# A nanobody against a clostridial DUF4879 protein

The target, a DUF4879 domain-containing protein from Clostridia: MTVGSVSFAAPAAPLTDVMVYAVGSEQYGQYEYLDYDQIRTVEDHGGDPFYIVTADYGYSRQSSRIAKLNGIKLDYIGTEDIDTNGDSIVDVFLHYWDASGQTGGEFTYQATSENAPWNTYSDSIIIR

The starting nanobody, numbered sequentially rather than by an antibody scheme: QVQLQESGGGLVQAGGSLKLSCTASGLTLSRSLAGWFRQIARKKREFVASILSGDAYINYLDSVKGRFIISRDDAKNTLYLQMNSLKPEDTAVYYCAARELLGPGSTNTGYAYWGQGTQVTVSS

Structure prediction before any mutation:
């Protein structure tokens, strides 16, 4: 490309928030999707499988993602990428965390933005 | 098997209101990414609004913020777009679109299913 057309990749959007998005488990039999300001699940959860889903709104550093249930780190399963506005740029990341074999308790999640201004965001919920 | 069917389009004067509906079958909207797009003839579809399952994340095109409200009725498996303070610039065919959440490891990032569209015409 010529004239004024030095194309730079747009910087990845900074992380602007995180949220505990959903909890799914054998005990409930499906996912319970959480509201933004929800502080505890409505349903009882536990068993095997037992998965907790967190959402990153924007890009977080992979090594900064820490999910804990009752103070114990959970294993990362994988991520689902979401392009909410159809522009082919992912803007929401759903991270899946393995709590299988456990019962409810306090779940916490934090992550730090990959890009400036490098803020850390956290969210928590009491899982029944 | 998945079908999205829009309704509620029509002719309205500037400043007026319309409410669009999109009924889904073969797909559960409460567990999906769902949204509205619009297209002026011979132009690219333009994003209007989206809602991610659980009402956890709602996003709007800047030019419609404060005028348009996306919502969902889970019992009817129906997506809505309340359009207020309509302007001639809002004239377009409006499309409902959706994608089920597929779980970890999915590389499918965008909308998978589309309705046939409903015409909205705003006269001055």

The site comprised several target strands and adjoining loops. The binder's CDR2 lay against target Met19, Tyr21 and Tyr57, while CDR3 followed the largely acidic stretch from target Gly78 to Gly86. All structures and binding effects here were computed and would need experimental confirmation.

## CDR2 and its neighboring loops

The first mutant, with asparagine in place of Asp55, tryptophan in place of Tyr57 and isoleucine in place of Leu101, had enhanced predicted affinity. Binder Trp57 kept the tyrosine's contacts with target Tyr57 and Val92, reached Val18, Met19, Tyr36, Ala55 and Asp56, and hydrogen-bonded to Asp17. Asn55 removed a negative charge near target Asp35, and Ile101 traded target Tyr21 for Leu94. The larger ring probably helped, although no replacement was tested alone. This mutant became the current lead.

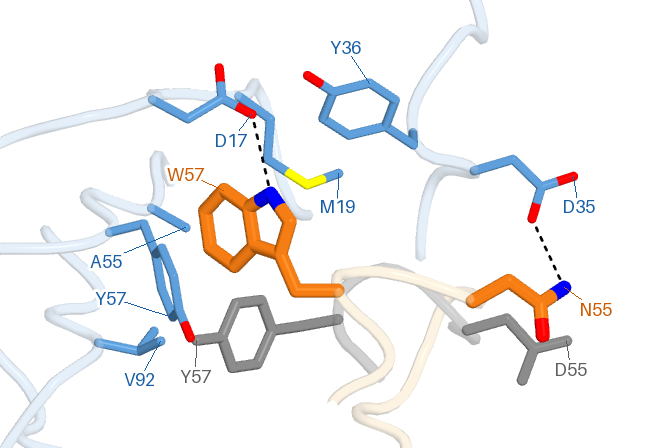
Tryptophan in place of Tyr57 and asparagine in place of Asp55, with old side chains gray, new ones orange and target residues, including Asp17, Met19 and Asp35, blue. Dashes in these pictures mark polar contacts in a single prediction; only those that persist from model to model count as bonds in the text.

Judged against the current lead, glycine in place of Ala56, aspartate in place of Gly105 and serine in place of Asn108 conferred essentially no change in predicted binding. Positions 56 and 108 at most grazed the target, and Asp105 lost glycine's backbone hydrogen bond to target Thr79. None was kept.

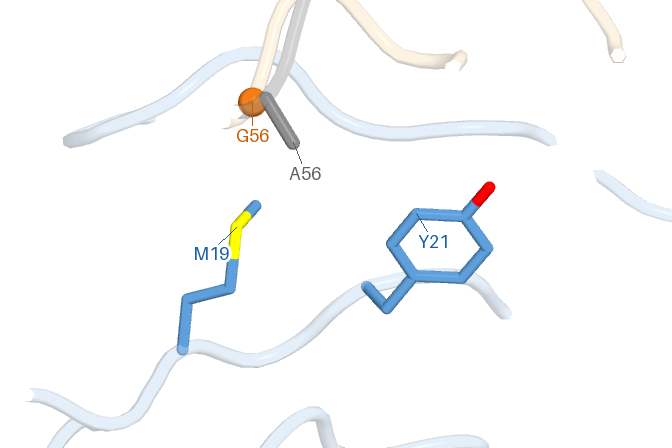
Glycine in place of Ala56, near target Met19 and Tyr21.

Calculations indicated that phenylalanine in place of Leu29, with asparagine in place of Gly54, favored complex formation. Position 29 had no stable contact either way, while Asn54 brushed target Asp35 and Tyr36. Binder Leu52 gained a backbone hydrogen bond to target Tyr21, so the benefit may have been indirect. Both replacements joined the current lead.

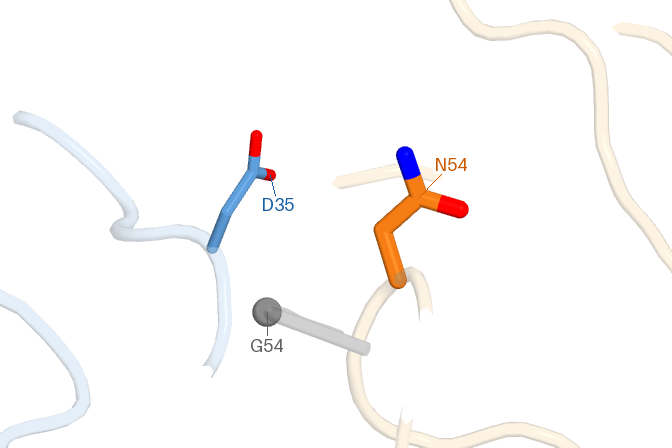
Asparagine in place of Gly54 beside target Asp35, with the old binder overlaid on the new pose.

## Along the target's Gly78 to Gly86 stretch

With glutamate in place of Leu33 and alanine in place of Asn59, the binder showed a large predicted loss in affinity. No reliable bound arrangement emerged. Leu33 had rested on target Thr84, and Asn59 had hydrogen-bonded to target Tyr57 and Thr84. Adding negative charge beside an acidic stretch and removing those bonds were both plausible causes.

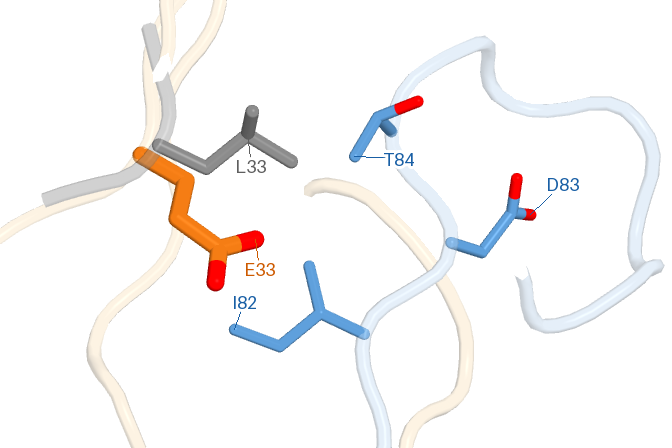
Glutamate in place of Leu33, overlaid on the earlier pose near target Ile82, Asp83 and Thr84.

Glycine in place of Asn59, with tyrosine in place of Pro104, greatly reduced predicted affinity. The binder shifted, and neither new residue held a contact. Asn59's hydrogen bonds were gone, as was the compact proline's fit against target Gly78, Thr79 and Tyr96.

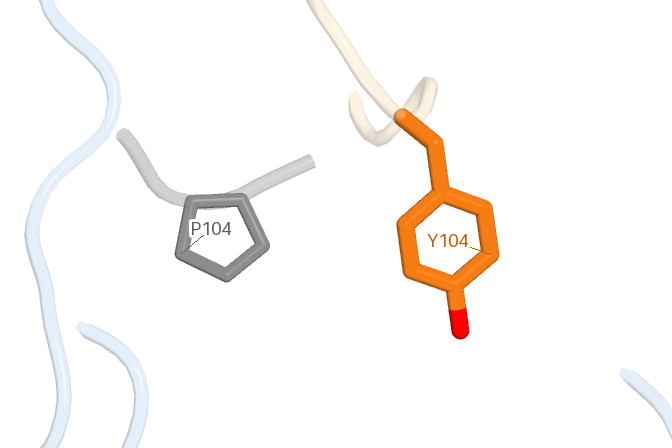
Tyrosine in place of Pro104, with the old binder overlaid on the new pose and no target residue near enough to draw.

Against the current lead, serine in place of Leu33, valine in place of Trp57 and aspartate in place of Pro104 conferred sharply diminished predicted binding. The complex could not be modelled with confidence. Three nonpolar contacts had been made smaller or more polar at once, so blame could not be divided.

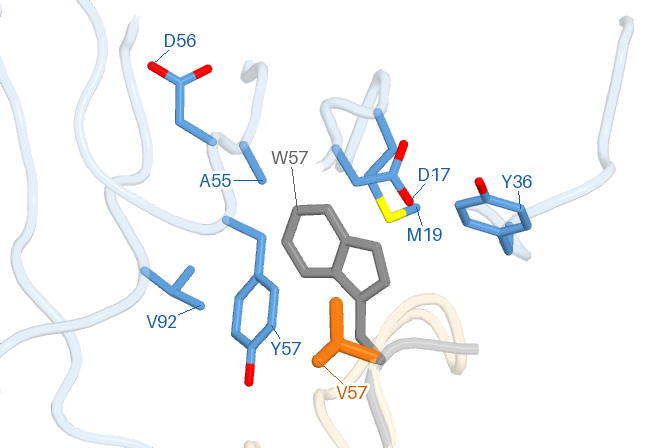
Valine in place of Trp57, overlaid on the earlier pose among target Asp17, Met19, Tyr36 and Val92.

Calculations indicated that methionine in place of Ser106 disfavored complex formation. It pressed more closely on target Glu80 and made a backbone hydrogen bond to Asp81, but binder Phe37 lost target Asn85 and Gly86, and Leu52 lost its bond to target Tyr21. The local gain apparently cost more elsewhere.

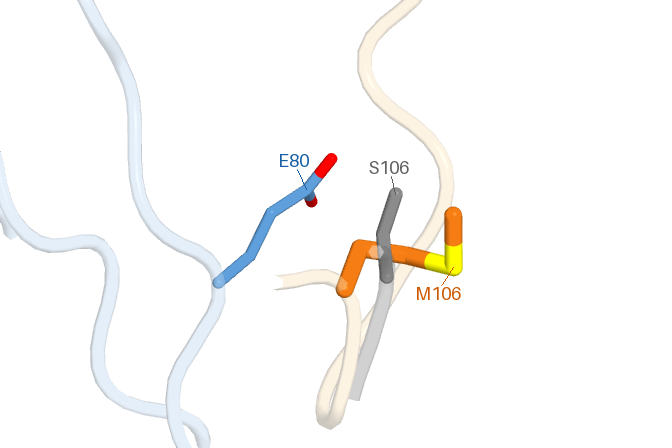
Methionine in place of Ser106, beside target Glu80.

With histidine in place of Asn59 and arginine in place of Thr109, the binder showed a predicted loss in affinity. Arg109 kept threonine's contacts and added a salt bridge to target Asp81, while His59 still hydrogen-bonded to target Tyr57 but no longer to Thr84. Binder Ile101 also left target Tyr33. A new charge pair thus did not guarantee improvement.

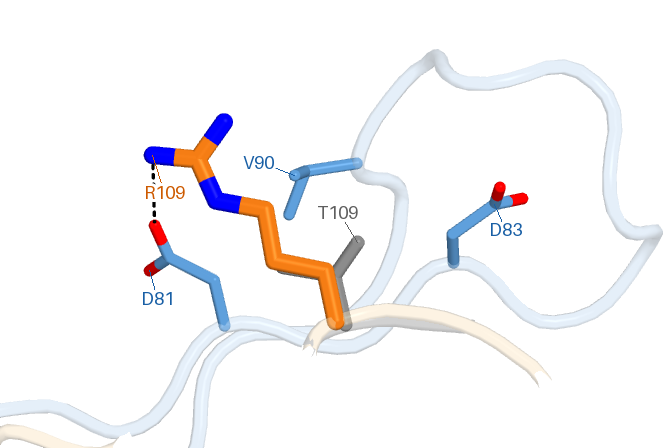
Arginine in place of Thr109, with target Asp81, Asp83 and Val90.

## Where CDR2 and CDR3 meet the strands

Tyrosine in place of both Ser50 and Ser53, with tryptophan in place of Asn55, greatly reduced predicted affinity. Tyr50 lost serine's hydrogen bond to the target Thr84 backbone, Tyr53 moved from target Met19 toward Tyr21, Tyr33 and Leu34, and Trp55 found no partner. Binder Trp57 lost its bond to target Asp17, suggesting that the added bulk displaced CDR2.

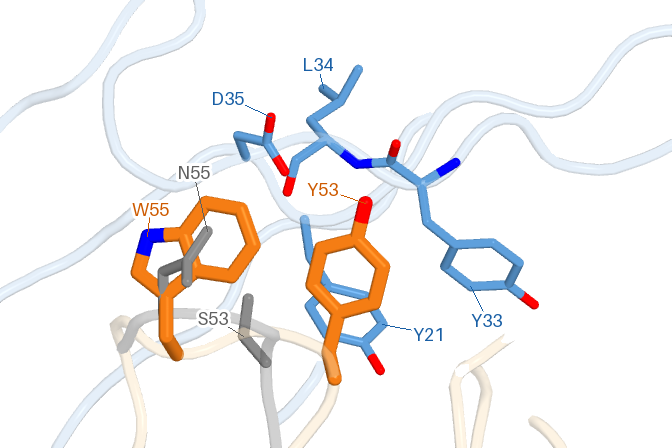
Tyrosine in place of Ser53 and tryptophan in place of Asn55 near target Tyr21, Tyr33, Leu34 and Asp35, with the old binder overlaid on the new pose.

Relative to the current lead, isoleucine in place of Leu33, histidine in place of Arg99 and serine in place of Thr109 conferred much weaker predicted binding. Ile33 kept target Thr84 and added Ile82, but the other two lost contact. Arg99 had formed a salt bridge with target Glu80 and hydrogen-bonded to the Asp81 backbone, work for which the shorter, mostly uncharged histidine is poorly suited. Thr109 had held target Asp81, Asp83 and Val90.

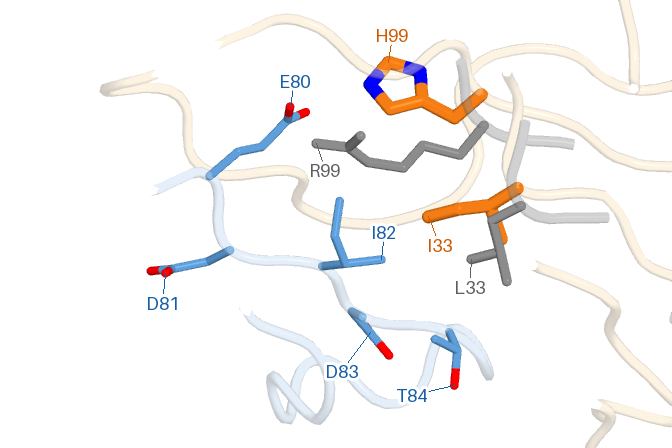
Isoleucine in place of Leu33 and histidine in place of Arg99, along target Glu80 to Thr84.

Calculations indicated that histidine in place of Trp57, with arginine in place of Glu100, disfavored complex formation. Position 100 only grazed target Glu80, whatever its charge. His57 retained just target Tyr57 and Val92 from tryptophan's broad patch, making the smaller ring the likelier cause.

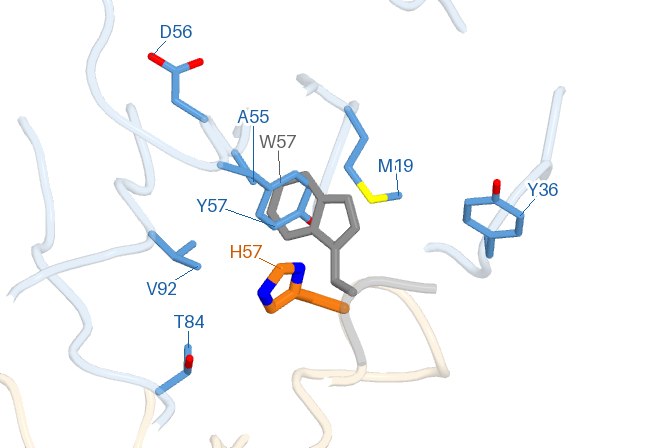
Histidine in place of Trp57, with target Met19, Tyr36, Tyr57 and Val92.

With threonine in place of Ser53, arginine in place of Asn54 and serine in place of Ile101, the binder showed rough parity in predicted affinity with the current lead. Thr53 kept target Met19 but lost a bond to the Tyr36 backbone, and Arg54 formed a salt bridge with target Asp35. Ser101 exchanged packing against target Tyr21, Tyr33 and Leu94 for hydrogen bonds to Glu80 and Tyr96. Gains and losses seemingly balanced, and the current lead stayed.

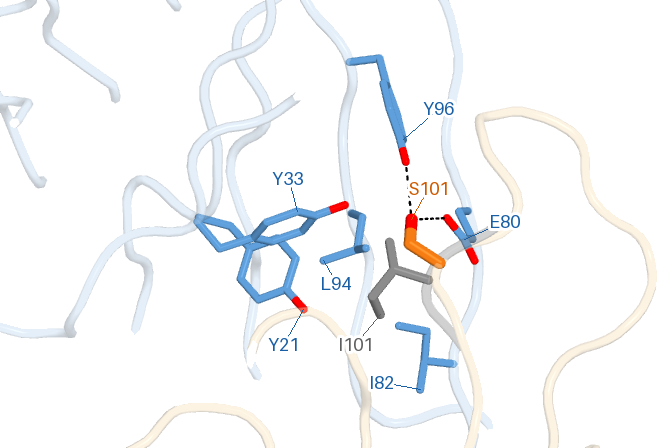
Serine in place of Ile101, among target Tyr21, Tyr33, Glu80, Leu94 and Tyr96.

## Around target Tyr21 and Tyr33 to Asp37

Glycine in place of Ala56, this time alone, enhanced predicted affinity. Its own contact with target Tyr36 lightened, but binder Ser53 gained a hydrogen bond to the target Leu34 backbone and Asn54 one to target Asp35, although Asn59 lost its bond to target Thr84. Removing the methyl group may have let the loop settle closer. Its earlier neutral showing had involved two other replacements and a lead lacking Asn54. This mutant became the current lead.

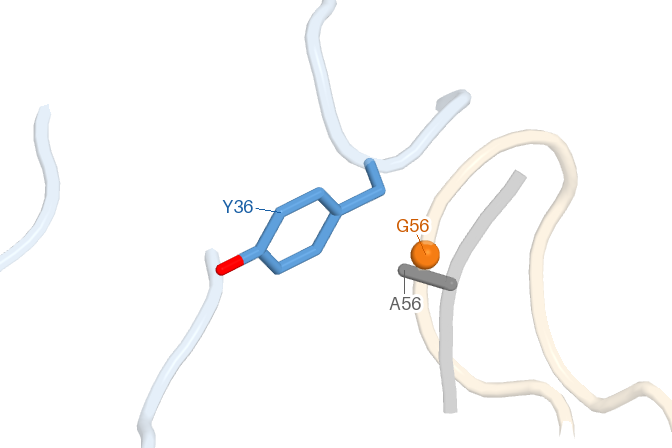
Glycine in place of Ala56, beside target Tyr36.

Judged against that lead, proline in place of Arg31, histidine in place of Leu102 and serine in place of Tyr111 conferred greatly diminished predicted binding. No dependable complex emerged. Arg31 had leaned on target Tyr33, Leu102's backbone had bonded to target Glu80, and Tyr111 had covered target Thr84 and Gly86, which a small serine probably could not do.

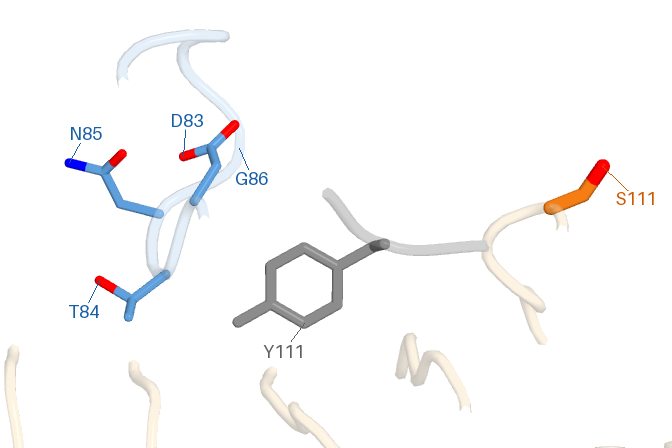
Serine in place of Tyr111, overlaid on the earlier pose near target Asp83 to Gly86.

Calculations indicated that proline in place of Arg31, glutamate in place of Leu33 and tryptophan in place of Leu52 strongly disfavored complex formation. Again the binder could not be placed reliably. Leu52 had fitted against target Tyr21 and Val92, where tryptophan might be too large, but both other replacements had already appeared in poorly scoring mutants.

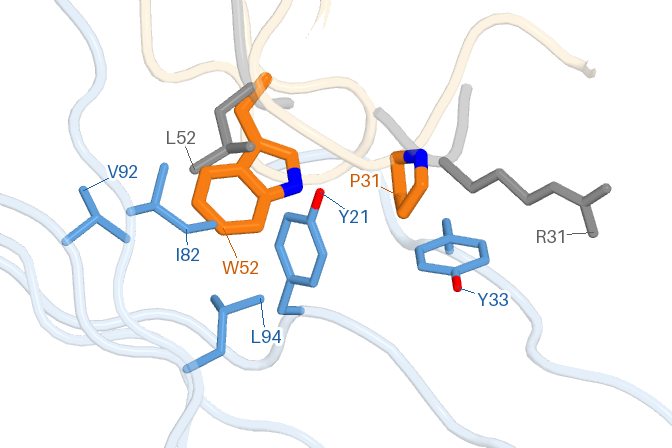
Tryptophan in place of Leu52 and proline in place of Arg31, overlaid on the earlier pose near target Tyr21, Tyr33 and Val92.

With phenylalanine in place of Ser53, arginine in place of Leu102 and tyrosine in place of Gly103, the binder showed a large predicted loss in affinity. Positions 102 and 103 kept their backbone bonds to target Glu80. Phe53 lay against target Met19, Tyr21 and Tyr36 but lost serine's bonds to the Leu34 and Tyr36 backbones, pointing to CDR2 as a likely cause.

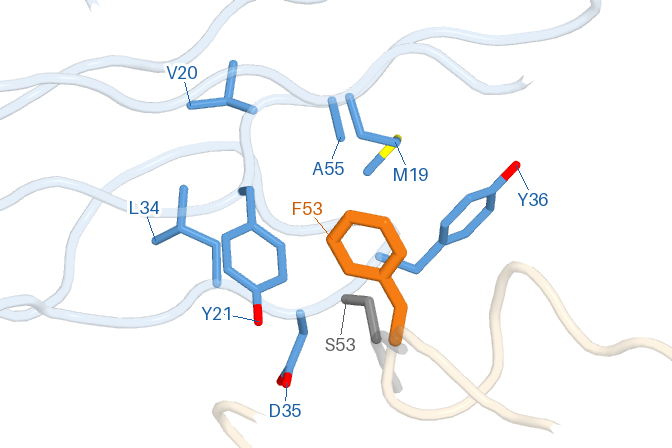
Phenylalanine in place of Ser53, among target Met19, Tyr21, Leu34 and Tyr36.

Leucine in place of Gly56 greatly reduced predicted affinity. It packed against target Met19 and Tyr36, but binder Ser53 lost target Met19 and Leu34, and Leu52 lost its bond to target Tyr21. The side chain seemed to wedge the loop out of position.

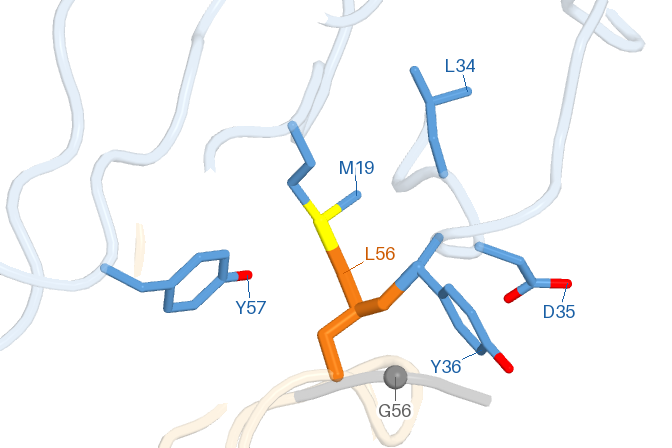
Leucine in place of Gly56, near target Met19 and Tyr36.

Against the current lead, tyrosine in place of Ser53 alone conferred much weaker predicted binding. The ring spread across target Met19, Tyr21 and Leu34 to Tyr36 and hydrogen-bonded to the Val20 backbone. However, serine's bonds vanished, along with binder Leu52's to target Tyr21 and Asn54's to target Asp35. As in the other mutants with a ring here, bulk apparently disrupted its neighbors.

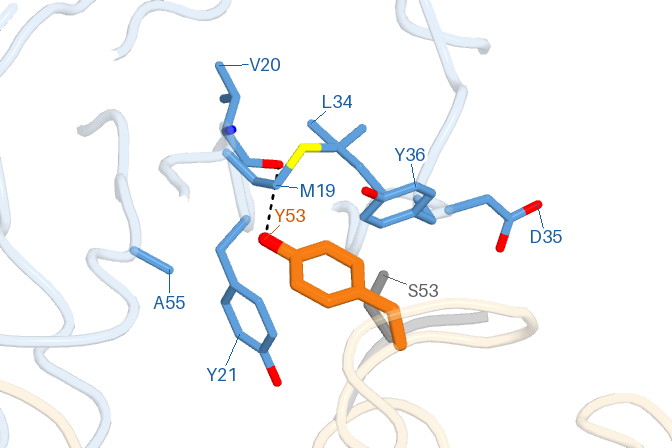
Tyrosine in place of Ser53, among target Met19 to Tyr21 and Leu34 to Tyr36.

## The whole interface

The best design carried Phe29, Asn54, Asn55, Gly56, Trp57 and Ile101. It was predicted to bind far better than the starting nanobody, with a confidently modelled interface.

Its sequence: QVQLQESGGGLVQAGGSLKLSCTASGLTFSRSLAGWFRQIARKKREFVASILSNNGWINYLDSVKGRFIISRDDAKNTLYLQMNSLKPEDTAVYYCAAREILGPGSTNTGYAYWGQGTQVTVSS

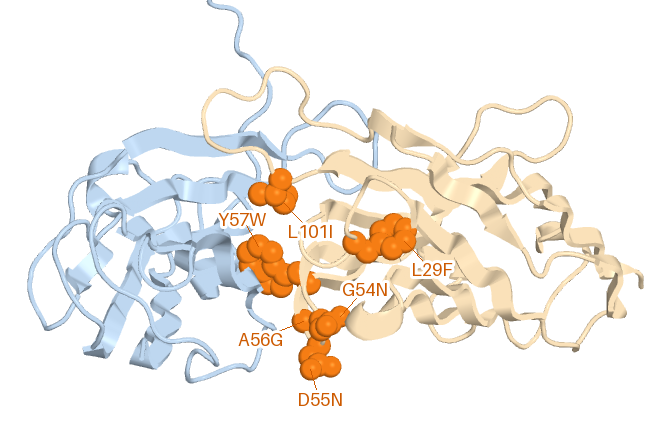
The final complex, with the target pale blue, the binder pale orange and side chains that differ from the start as orange spheres.

In CDR2, the predictions favored a large aromatic at binder position 57, with tryptophan spanning target Asp17, Met19, Tyr36, Tyr57 and Val92. Beside it they favored small residues, serine at 53 and glycine at 56, and polar asparagines at 54 and 55 facing target Asp35 and Asp37. Leu52 and Asn59 completed this side.

Along target Gly78 to Gly86, they favored keeping binder Arg99 against Glu80, Pro104 against Gly78 and Thr79, Thr109 against Asp81 and Val90, and Leu33 and Tyr111 against Thr84. That evidence was less direct, because these positions changed only in combination.

The predictions argued against rings at binder position 53, bulk at 56, methionine at 106 and, more tentatively, negative charge at 33 or a smaller residue at 57. Extra contacts at one position were repeatedly outweighed when the surrounding hydrogen bonds were lost.